The target was the regulatory protein AsnC from *Haemophilus influenzae*.

Target sequence: MHNIDSLDQKILRVLTKDARTPYAEMAKNFGVSPGTIHVRVEKMRQSGIIKGTKVIIDERKLGYDVCCFIGIILKSAKDYEKVIKKLESFDEVVEAYYTTGNYSIFLKVMTHTIAELHSVLATKIQLIDEIQSTETLISMQNPILRDIKP

Starting minibinder sequence: GRKPKSKRPPYVSLRWNRDEHGSPAGDAAFLATLSVLFQVHGLYQRHEAARTREERQRLFAEAQRLLDGNPAALEILADVLAYMRDAAELPDDD

In silico complex, binder last:
């Protein structure tokens, strides 16, 4: 499962920066054939290390001007599965984590407007009876956003 | 020179608790405060991008008016408001 070598690692580092990098370019730079690159990429795809590709979007340019994090304290830890399933149905919830510490669940929420955030809080999240309390943290800046370095 | 950038508000958050805020009045107050926090955040972002003293002063005055109308929000954003006041006195950008 974790059997990647230094060539695989070099390939991943290139593709995580630019998934459109031609295999011939990588082959030239790494001193191997393009067929070798192809085989390595396909093996990593088959093993699930490479799950696919997608575009990276600037959400603010699409009008998502509101970003916040919400820490959730549940009435009981047993309710986690029920609550996460309800939260999953809300499009405005873009990330959710089951955490140790003061919160049971930590969310990232994005909306176009403050009015939409109000609606999400008042008519979706706060209506889940299993939630005892929330703490809403306003995202002031996002100065570091990057992938891991393979 | 220039005034230093003031403190970030690293703990700008608003709590909601079902026992405390589960009434209609408590829910309304919570949401009103949240709205003011986000409005002032937007003014702060525009204030940071403003290139003239006049524009920074206008944005500060608007933020002050909103916060004067919501004591809970003012308590949370006092440092942001103080930063905006100080920065609003800087000269126009070069």
């Amino acid at each position: 499962m974790h059997n990647i070598d230094s060539l695989d690692q070099k390939i991943l580092r290139v593709l995580t920066k630019d998934a459109r990098t031609p295999y011939a370019e990588m082959a030239k730079n790494f001193g191997v054939s393009p067929g070798t690159i192809h085989v390595r990429v396909e093996k990593m795809r088959q093993s699930g290390i490479i799950k696919g590709t997608k575009v990276i979007i600037d959400e603010r340019k699409l009008g998502y001007d509101v970003c916040c994090f919400i820490g959730i304290i549940l009435k009981s830890a047993k309710d986690y599965e029920k609550v996460i399933k309800k939260l999953e149905s809300f499009d405005e919830v873009v990330e959710a984590y089951y955490t140790t510490g003061n919160y049971s669940i930590f969310l990232k929420v994005m909306t176009h407007t403050i009015a939409e955030l109000h609606s999400v809080l008042a008519t979706k999240i706060q209506l889940i009876d299993e939630i005892q309390s929330t703490e809403t943290l306003i995202s002031m800046q996002n100065p570091i956003l990057r992938d891991i370095k393979p | 020179g220039r005034k230093p950038k003031s403190k970030r508000p690293p703990y700008v958050s608003l709590r909601w608790n079902r026992d405390e805020h589960g009434s209609p009045a408590g829910d309304a107050a919570f949401l009103a405060t949240l709205s003011v926090l986000f409005q002032v955040h937007g003014l702060y972002q525009r204030h940071e991008a403003a290139r003239t003293r006049e524009e920074r002063q206008r944005l500060f005055a608007e933020a002050q008016r909103l916060l004067d109308g919501n004591p809970a929000a003012l308590e949370i954003l006092a440092d942001v408001l103080a930063y905006m006041r100080d920065a609003a006195e800087l000269p126009d950008d070069d």

All structures and outcomes described here were predicted computationally, and none was measured in a laboratory.

## Candidate 1

The binder mutations were p.Trp16Ala and p.Phe38Ile. Trp16, in the binder's first strand, had rested against target Gln126 and Ser133 and paired backbones with Thr134. Phe38, in its second helix, had contacted target Val66, Ile114, Leu117 and Ile138.

The candidate scored far below the starting design and could not be placed reliably on the target. Shrinking two aromatic side chains probably removed important packing, although their contributions could not be separated.

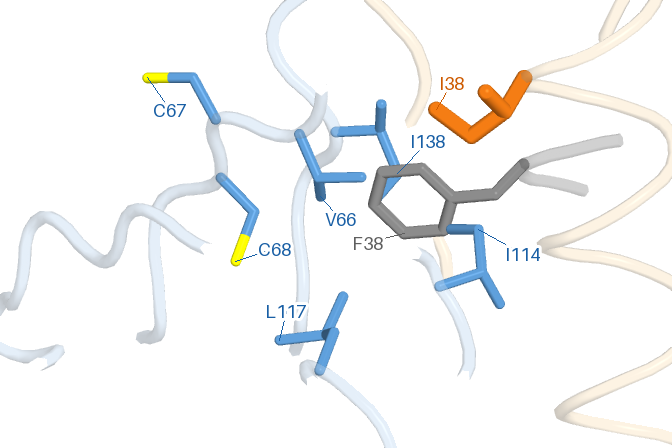
Binder p.Phe38Ile, with the old side chain in gray, the new one in orange, and target residues including Val66, Ile114, Leu117 and Ile138 in blue. Only one of the repeated predictions is pictured each time, with dashes for its possible hydrogen bonds; the text counts only contacts that most of the models share.

## Candidate 2

This candidate combined p.Val12Leu and p.Leu31Phe. Binder Val12, in the strand, had grazed target Thr136, Leu137 and Ile138. Binder Leu31, in the second helix, had met target His118 through packing and a backbone hydrogen bond.

Predicted binding was essentially unchanged, and the starting design was retained. Binder Leu12 remained peripheral, while Phe31 spread across target His118, Leu121 and Ala122. Losses elsewhere, including the salt bridge from binder Arg15 to target Glu135, may have offset the broader packing.

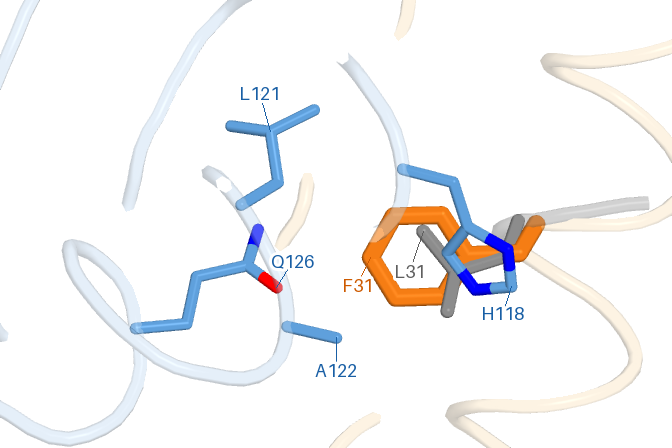
Binder p.Leu31Phe beside target His118, Leu121, Ala122 and Gln126.

## Candidate 3

The mutations were p.Leu14Tyr in the strand and p.Gln45Tyr in the second helix. Leu14 had paired backbones with target Thr136, and Gln45 had hydrogen-bonded to the backbone of target Met140.

The candidate came out about level in the prediction and was not kept. Binder Tyr14 preserved the pairing, which does not directly involve the side chain. Binder Tyr45 lay against target Met140, apparently an even exchange of polar for nonpolar contact.

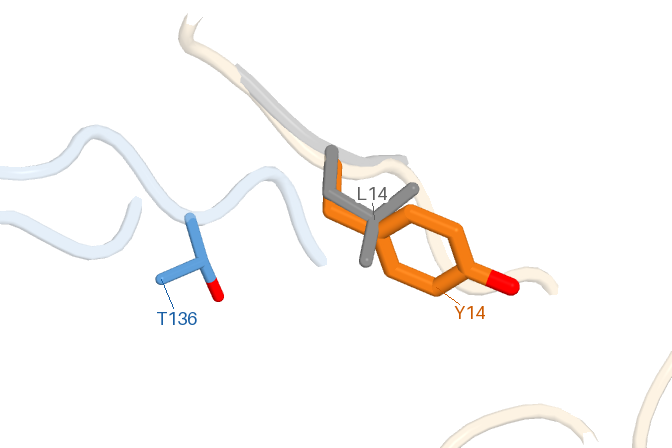
Binder p.Leu14Tyr opposite target Thr136.

## Candidate 4

Here p.Trp16His accompanied p.Leu34Tyr. Binder Trp16 had engaged target Gln126, Ser133 and Thr134, and Leu34, in the binder's second helix, had touched target Leu117.

Computed binding fell sharply from that of the starting design, and no dependable bound arrangement emerged. Histidine may have offered too little surface to replace tryptophan, or tyrosine may have crowded the helix against the target.

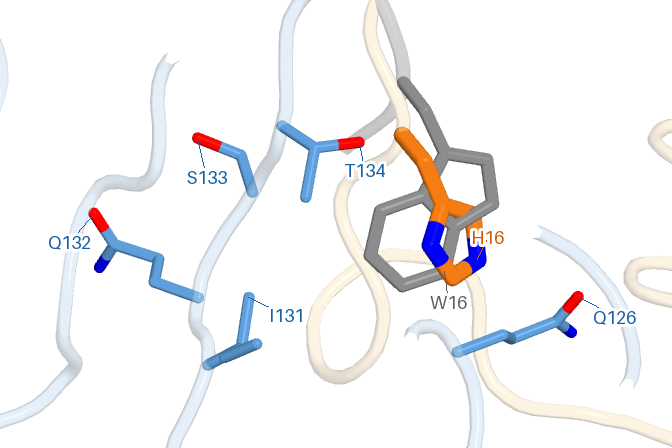
Binder p.Trp16His with target Gln126 and Ile131 through Thr134.

## Candidate 5

The second helix received p.Phe30Tyr and p.Tyr44Phe. Phe30 had only brushed target Leu121 and Gln126, whereas Tyr44 had rested on target Met140.

This candidate scored about the same as the starting design, which stayed in place. Binder Tyr30 formed a hydrogen bond to target Thr136, without evident net benefit. Binder Phe44 still contacted target Met140, suggesting that the ring sufficed without its hydroxyl.

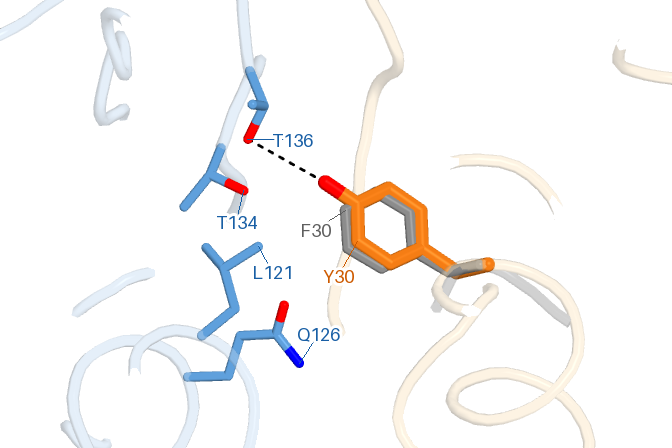
Binder p.Phe30Tyr near target Leu121, Gln126, Thr134 and Thr136.

## Candidate 6

Next, p.Phe30Tyr was paired with p.Leu31Asp. Binder Phe30 had been just within reach of target Leu121 and Gln126, and binder Leu31 had leaned on target His118.

Computed binding hardly moved, and neither mutation was adopted. Both new residues touched the target only lightly. Binder Ser13 lost its contacts with target Glu135 and Leu137, but binder Pro24 settled against target Ala122 and Leu127, possibly compensating.

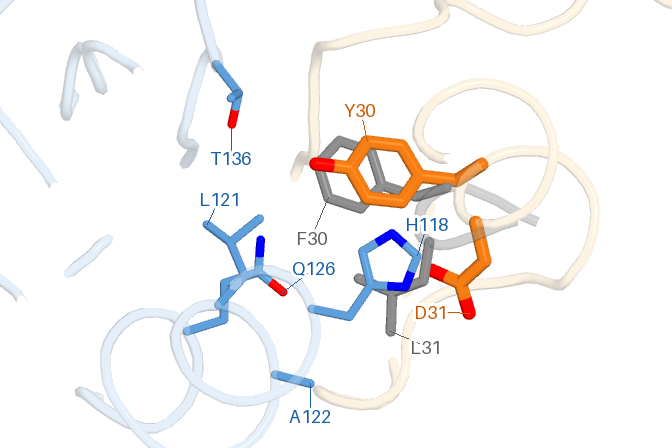
Binder p.Leu31Asp and p.Phe30Tyr with target His118, Leu121, Ala122, Gln126 and Thr136.

## Candidate 7

The mutations were p.Arg15Tyr and p.Leu31Thr. Arg15, in the binder's strand, had formed a salt bridge with target Glu135, and Leu31 had contacted target His118.

Predicted binding was slightly weaker than for the starting design. Binder Tyr15 lay against target Ser133 instead, and binder Thr31 only skimmed target Ile114 and His118. Losing the charge pair or reducing helix packing could have contributed, although similar losses had been tolerated in candidates 2 and 6.

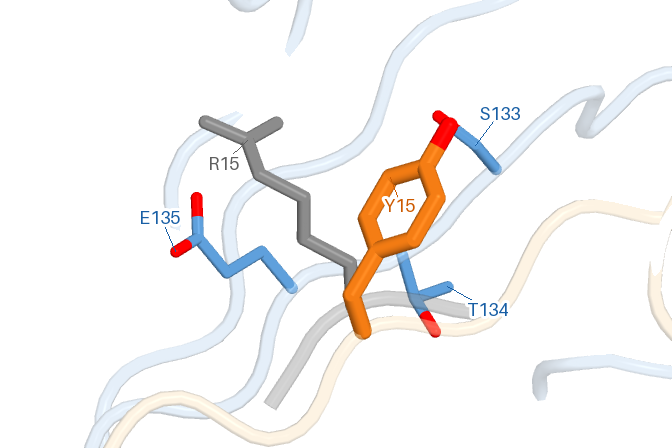
Binder p.Arg15Tyr alongside target Ser133, Thr134 and Glu135.

## Candidate 8

This candidate carried p.Leu31Phe and p.His41Gln, both in the second helix. Leu31 had touched target His118, and His41 had sat against target Ile138 and Met140.

It came out ahead in the prediction and became the best design so far. Binder Phe31 covered target Ile114, Ala115 and His118. Binder Gln41 kept the histidine's contacts and added a hydrogen bond to the backbone of target Ser139. Since p.Leu31Phe had brought no net gain in candidate 2, the flexible glutamine amide was a plausible contributor, but neither mutation was tested alone.

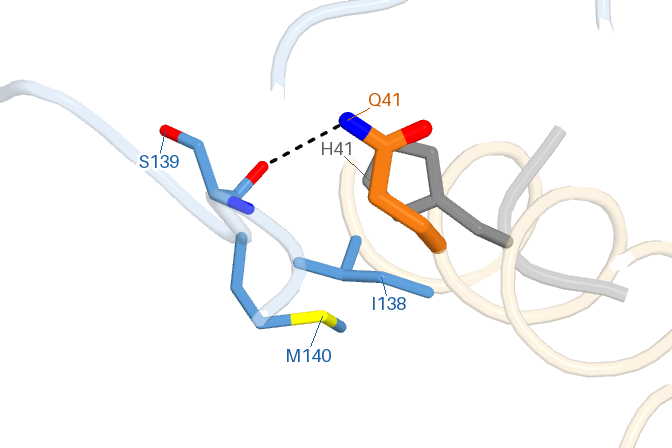
Binder p.His41Gln beside target Ile138, Ser139 and Met140.

## Candidate 9

The mutations p.Lys3Arg and p.Asp27Gln were added to candidate 8. Lys3, in the binder's N-terminal loop, had made no lasting target contact, while Asp27, in its second helix, had hydrogen-bonded to target His118.

Computed binding went up, and both mutations were carried forward. Binder Arg3 still had no regular partner, but Gln27 hydrogen-bonded to target Gln126, and binder Tyr11 gained contact with target Leu137. A longer, neutral side chain able to donate and accept hydrogen bonds may have suited position 27, though an effect of Arg3 was not excluded.

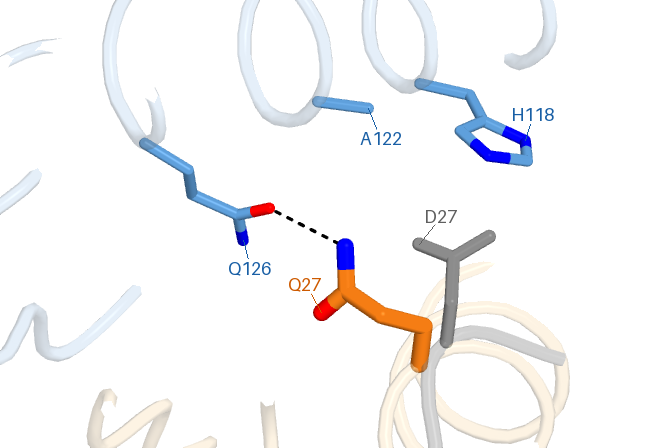
Binder p.Asp27Gln with target His118, Ala122 and Gln126.

## Candidate 10

Here the mutations were p.Leu14Thr and p.Gln41Leu. Leu14 had paired backbones with target Thr136. Gln41 had contacted target Ile138 and Met140 and hydrogen-bonded to the Ser139 backbone.

Predicted binding was much weaker than for candidate 9. Binder Thr14 kept the pairing, and Leu41 kept the packing but lacked an amide to bond with target Ser139. The link from binder Gln27 to target Gln126 also disappeared, as did some helix packing. This was consistent with a need for polarity at position 41, although Thr14 may have shared responsibility.

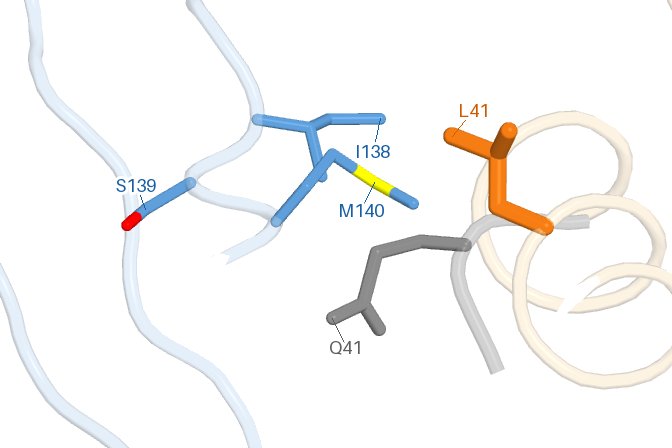
Binder p.Gln41Leu against target Ile138, Ser139 and Met140.

## Candidate 11

The second helix received p.Phe31Ser and p.Gln45Leu. In the best design so far, Phe31 had lain across target His118, Leu121 and Ala122, and Gln45 had hydrogen-bonded to the backbone of target Met140.

The candidate finished far behind candidate 9 in the prediction. Binder Ser31 packed against target His118 alone, and binder Leu45 traded the hydrogen bond for contact with target Gln141. Binder Asp19 also lost its bond to target Gln132. Serine was probably too small to cover the target helix, but the cost could not be assigned to one mutation.

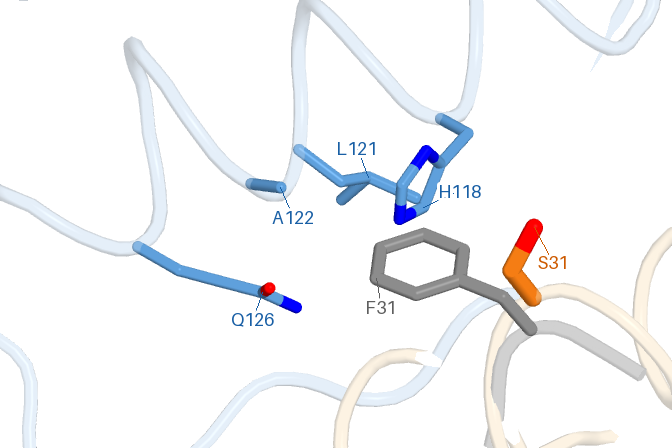
Binder p.Phe31Ser facing target His118, Leu121, Ala122 and Gln126.

## Candidate 12

This candidate combined p.Pro10Thr with p.Phe30Tyr. Pro10, in the loop just before the binder's strand, had lacked a consistent target contact, and Phe30 had rested on target Leu121.

It scored above candidate 9 and replaced it as the best design so far. Binder Thr10 formed a backbone hydrogen bond with target Met140, as did binder Val12 with target Ile138, while binder Pro9 engaged target Met140 and Gln141. Binder Tyr30 made only glancing contacts.

Unlike proline, threonine has a backbone NH and is not constrained by a ring, which may have let the strand pairing extend. The two earlier candidates containing p.Phe30Tyr had shown no gain, pointing toward position 10 without isolating it.

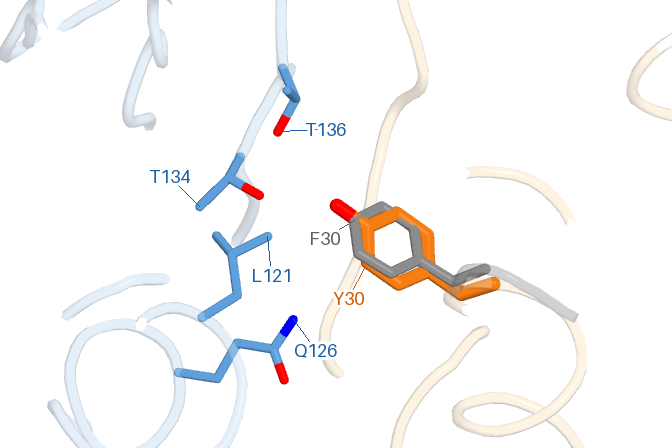
Binder p.Phe30Tyr among target Leu121, Gln126, Thr134 and Thr136.

## Candidate 13

The mutations were p.Trp16Leu and p.Phe38Lys. Binder Trp16 had contacted target Gln126, Ser133 and Thr134. Binder Phe38 had nestled among target Val66, Cys68, Ile114, Leu117, Thr136 and Ile138.

Computed binding dropped far below that of candidate 12, and the binder's position became too uncertain to assign contacts. A charged lysine was probably ill suited to this largely hydrophobic patch, and leucine may not have replaced the broad tryptophan ring.

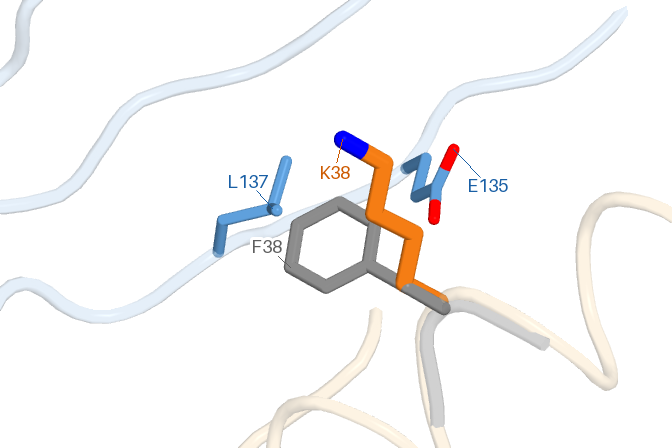
Binder p.Phe38Lys with target Glu135 and Leu137, shown with the previous binder superimposed on the new pose.

## Candidate 14

Here p.Phe31Asp was combined with p.Ser35Glu, a turn further along the second helix. Phe31 had covered target His118, Leu121 and Ala122, while Ser35 had lightly touched target Ile114 and His118.

Predicted binding was weaker than for candidate 12. Binder Asp31 engaged only target His118, through packing and a backbone hydrogen bond. Binder Glu35 contacted target Ile114 and hydrogen-bonded to His118. These additions may not have made up for the missing ring, and the neighboring acidic side chains may have repelled each other.

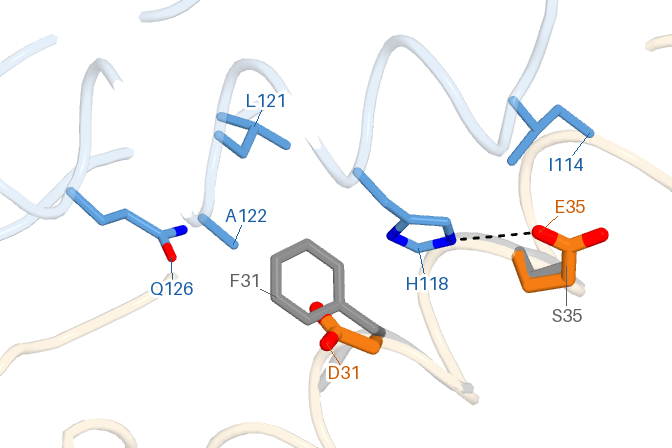
Binder p.Phe31Asp and p.Ser35Glu with target Ile114, His118, Leu121, Ala122 and Gln126.

## Overall best design

Candidate 12 was the best overall and scored far above the starting design. It carried p.Lys3Arg, p.Pro10Thr, p.Asp27Gln, p.Phe30Tyr, p.Leu31Phe and p.His41Gln, and its interface was predicted with confidence.

Final sequence: GRRPKSKRPTYVSLRWNRDEHGSPAGQAAYFATLSVLFQVQGLYQRHEAARTREERQRLFAEAQRLLDGNPAALEILADVLAYMRDAAELPDDD

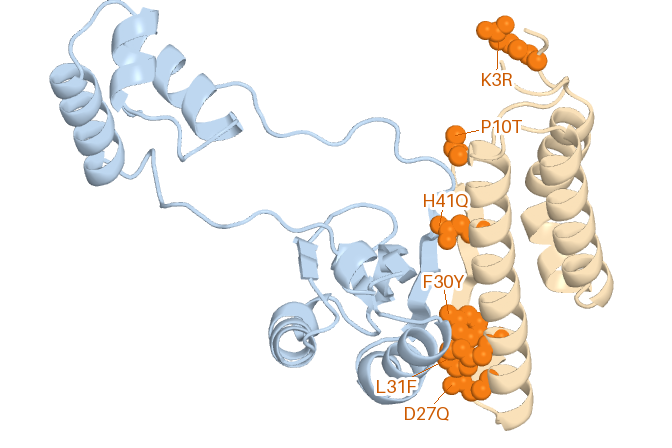
The whole final complex, with the target in pale blue, the binder in pale orange, and side chains that differ from the start as orange spheres.

## What the predictions favored

The predictions favored a binder strand paired along target Gln132 to Met140 through the backbones of binder positions 10, 12, 14, 16 and 18, with threonine rather than proline at position 10. Along this stretch, binder Trp16 supplied a large ring against target Gln126 and Ser133, while binder Ser13 and Arg15 gave target Glu135 a hydrogen bond and an opposite charge.

On the binder's second helix, they favored phenylalanine at position 38 for the hydrophobic patch around target Ile114, Leu117 and Ile138, and at position 31 for target His118, Leu121 and Ala122. Glutamines at binder positions 27 and 41 provided hydrogen bonds to target Gln126 and the Ser139 backbone, respectively. Binder positions 30 and 44 tolerated either phenylalanine or tyrosine.

The changes to avoid, each inferred from paired mutations, were shrinking binder Trp16, putting a smaller or charged residue in place of Phe38, replacing Gln41 with a nonpolar side chain, and exchanging Phe31, once present, for a small polar or acidic residue.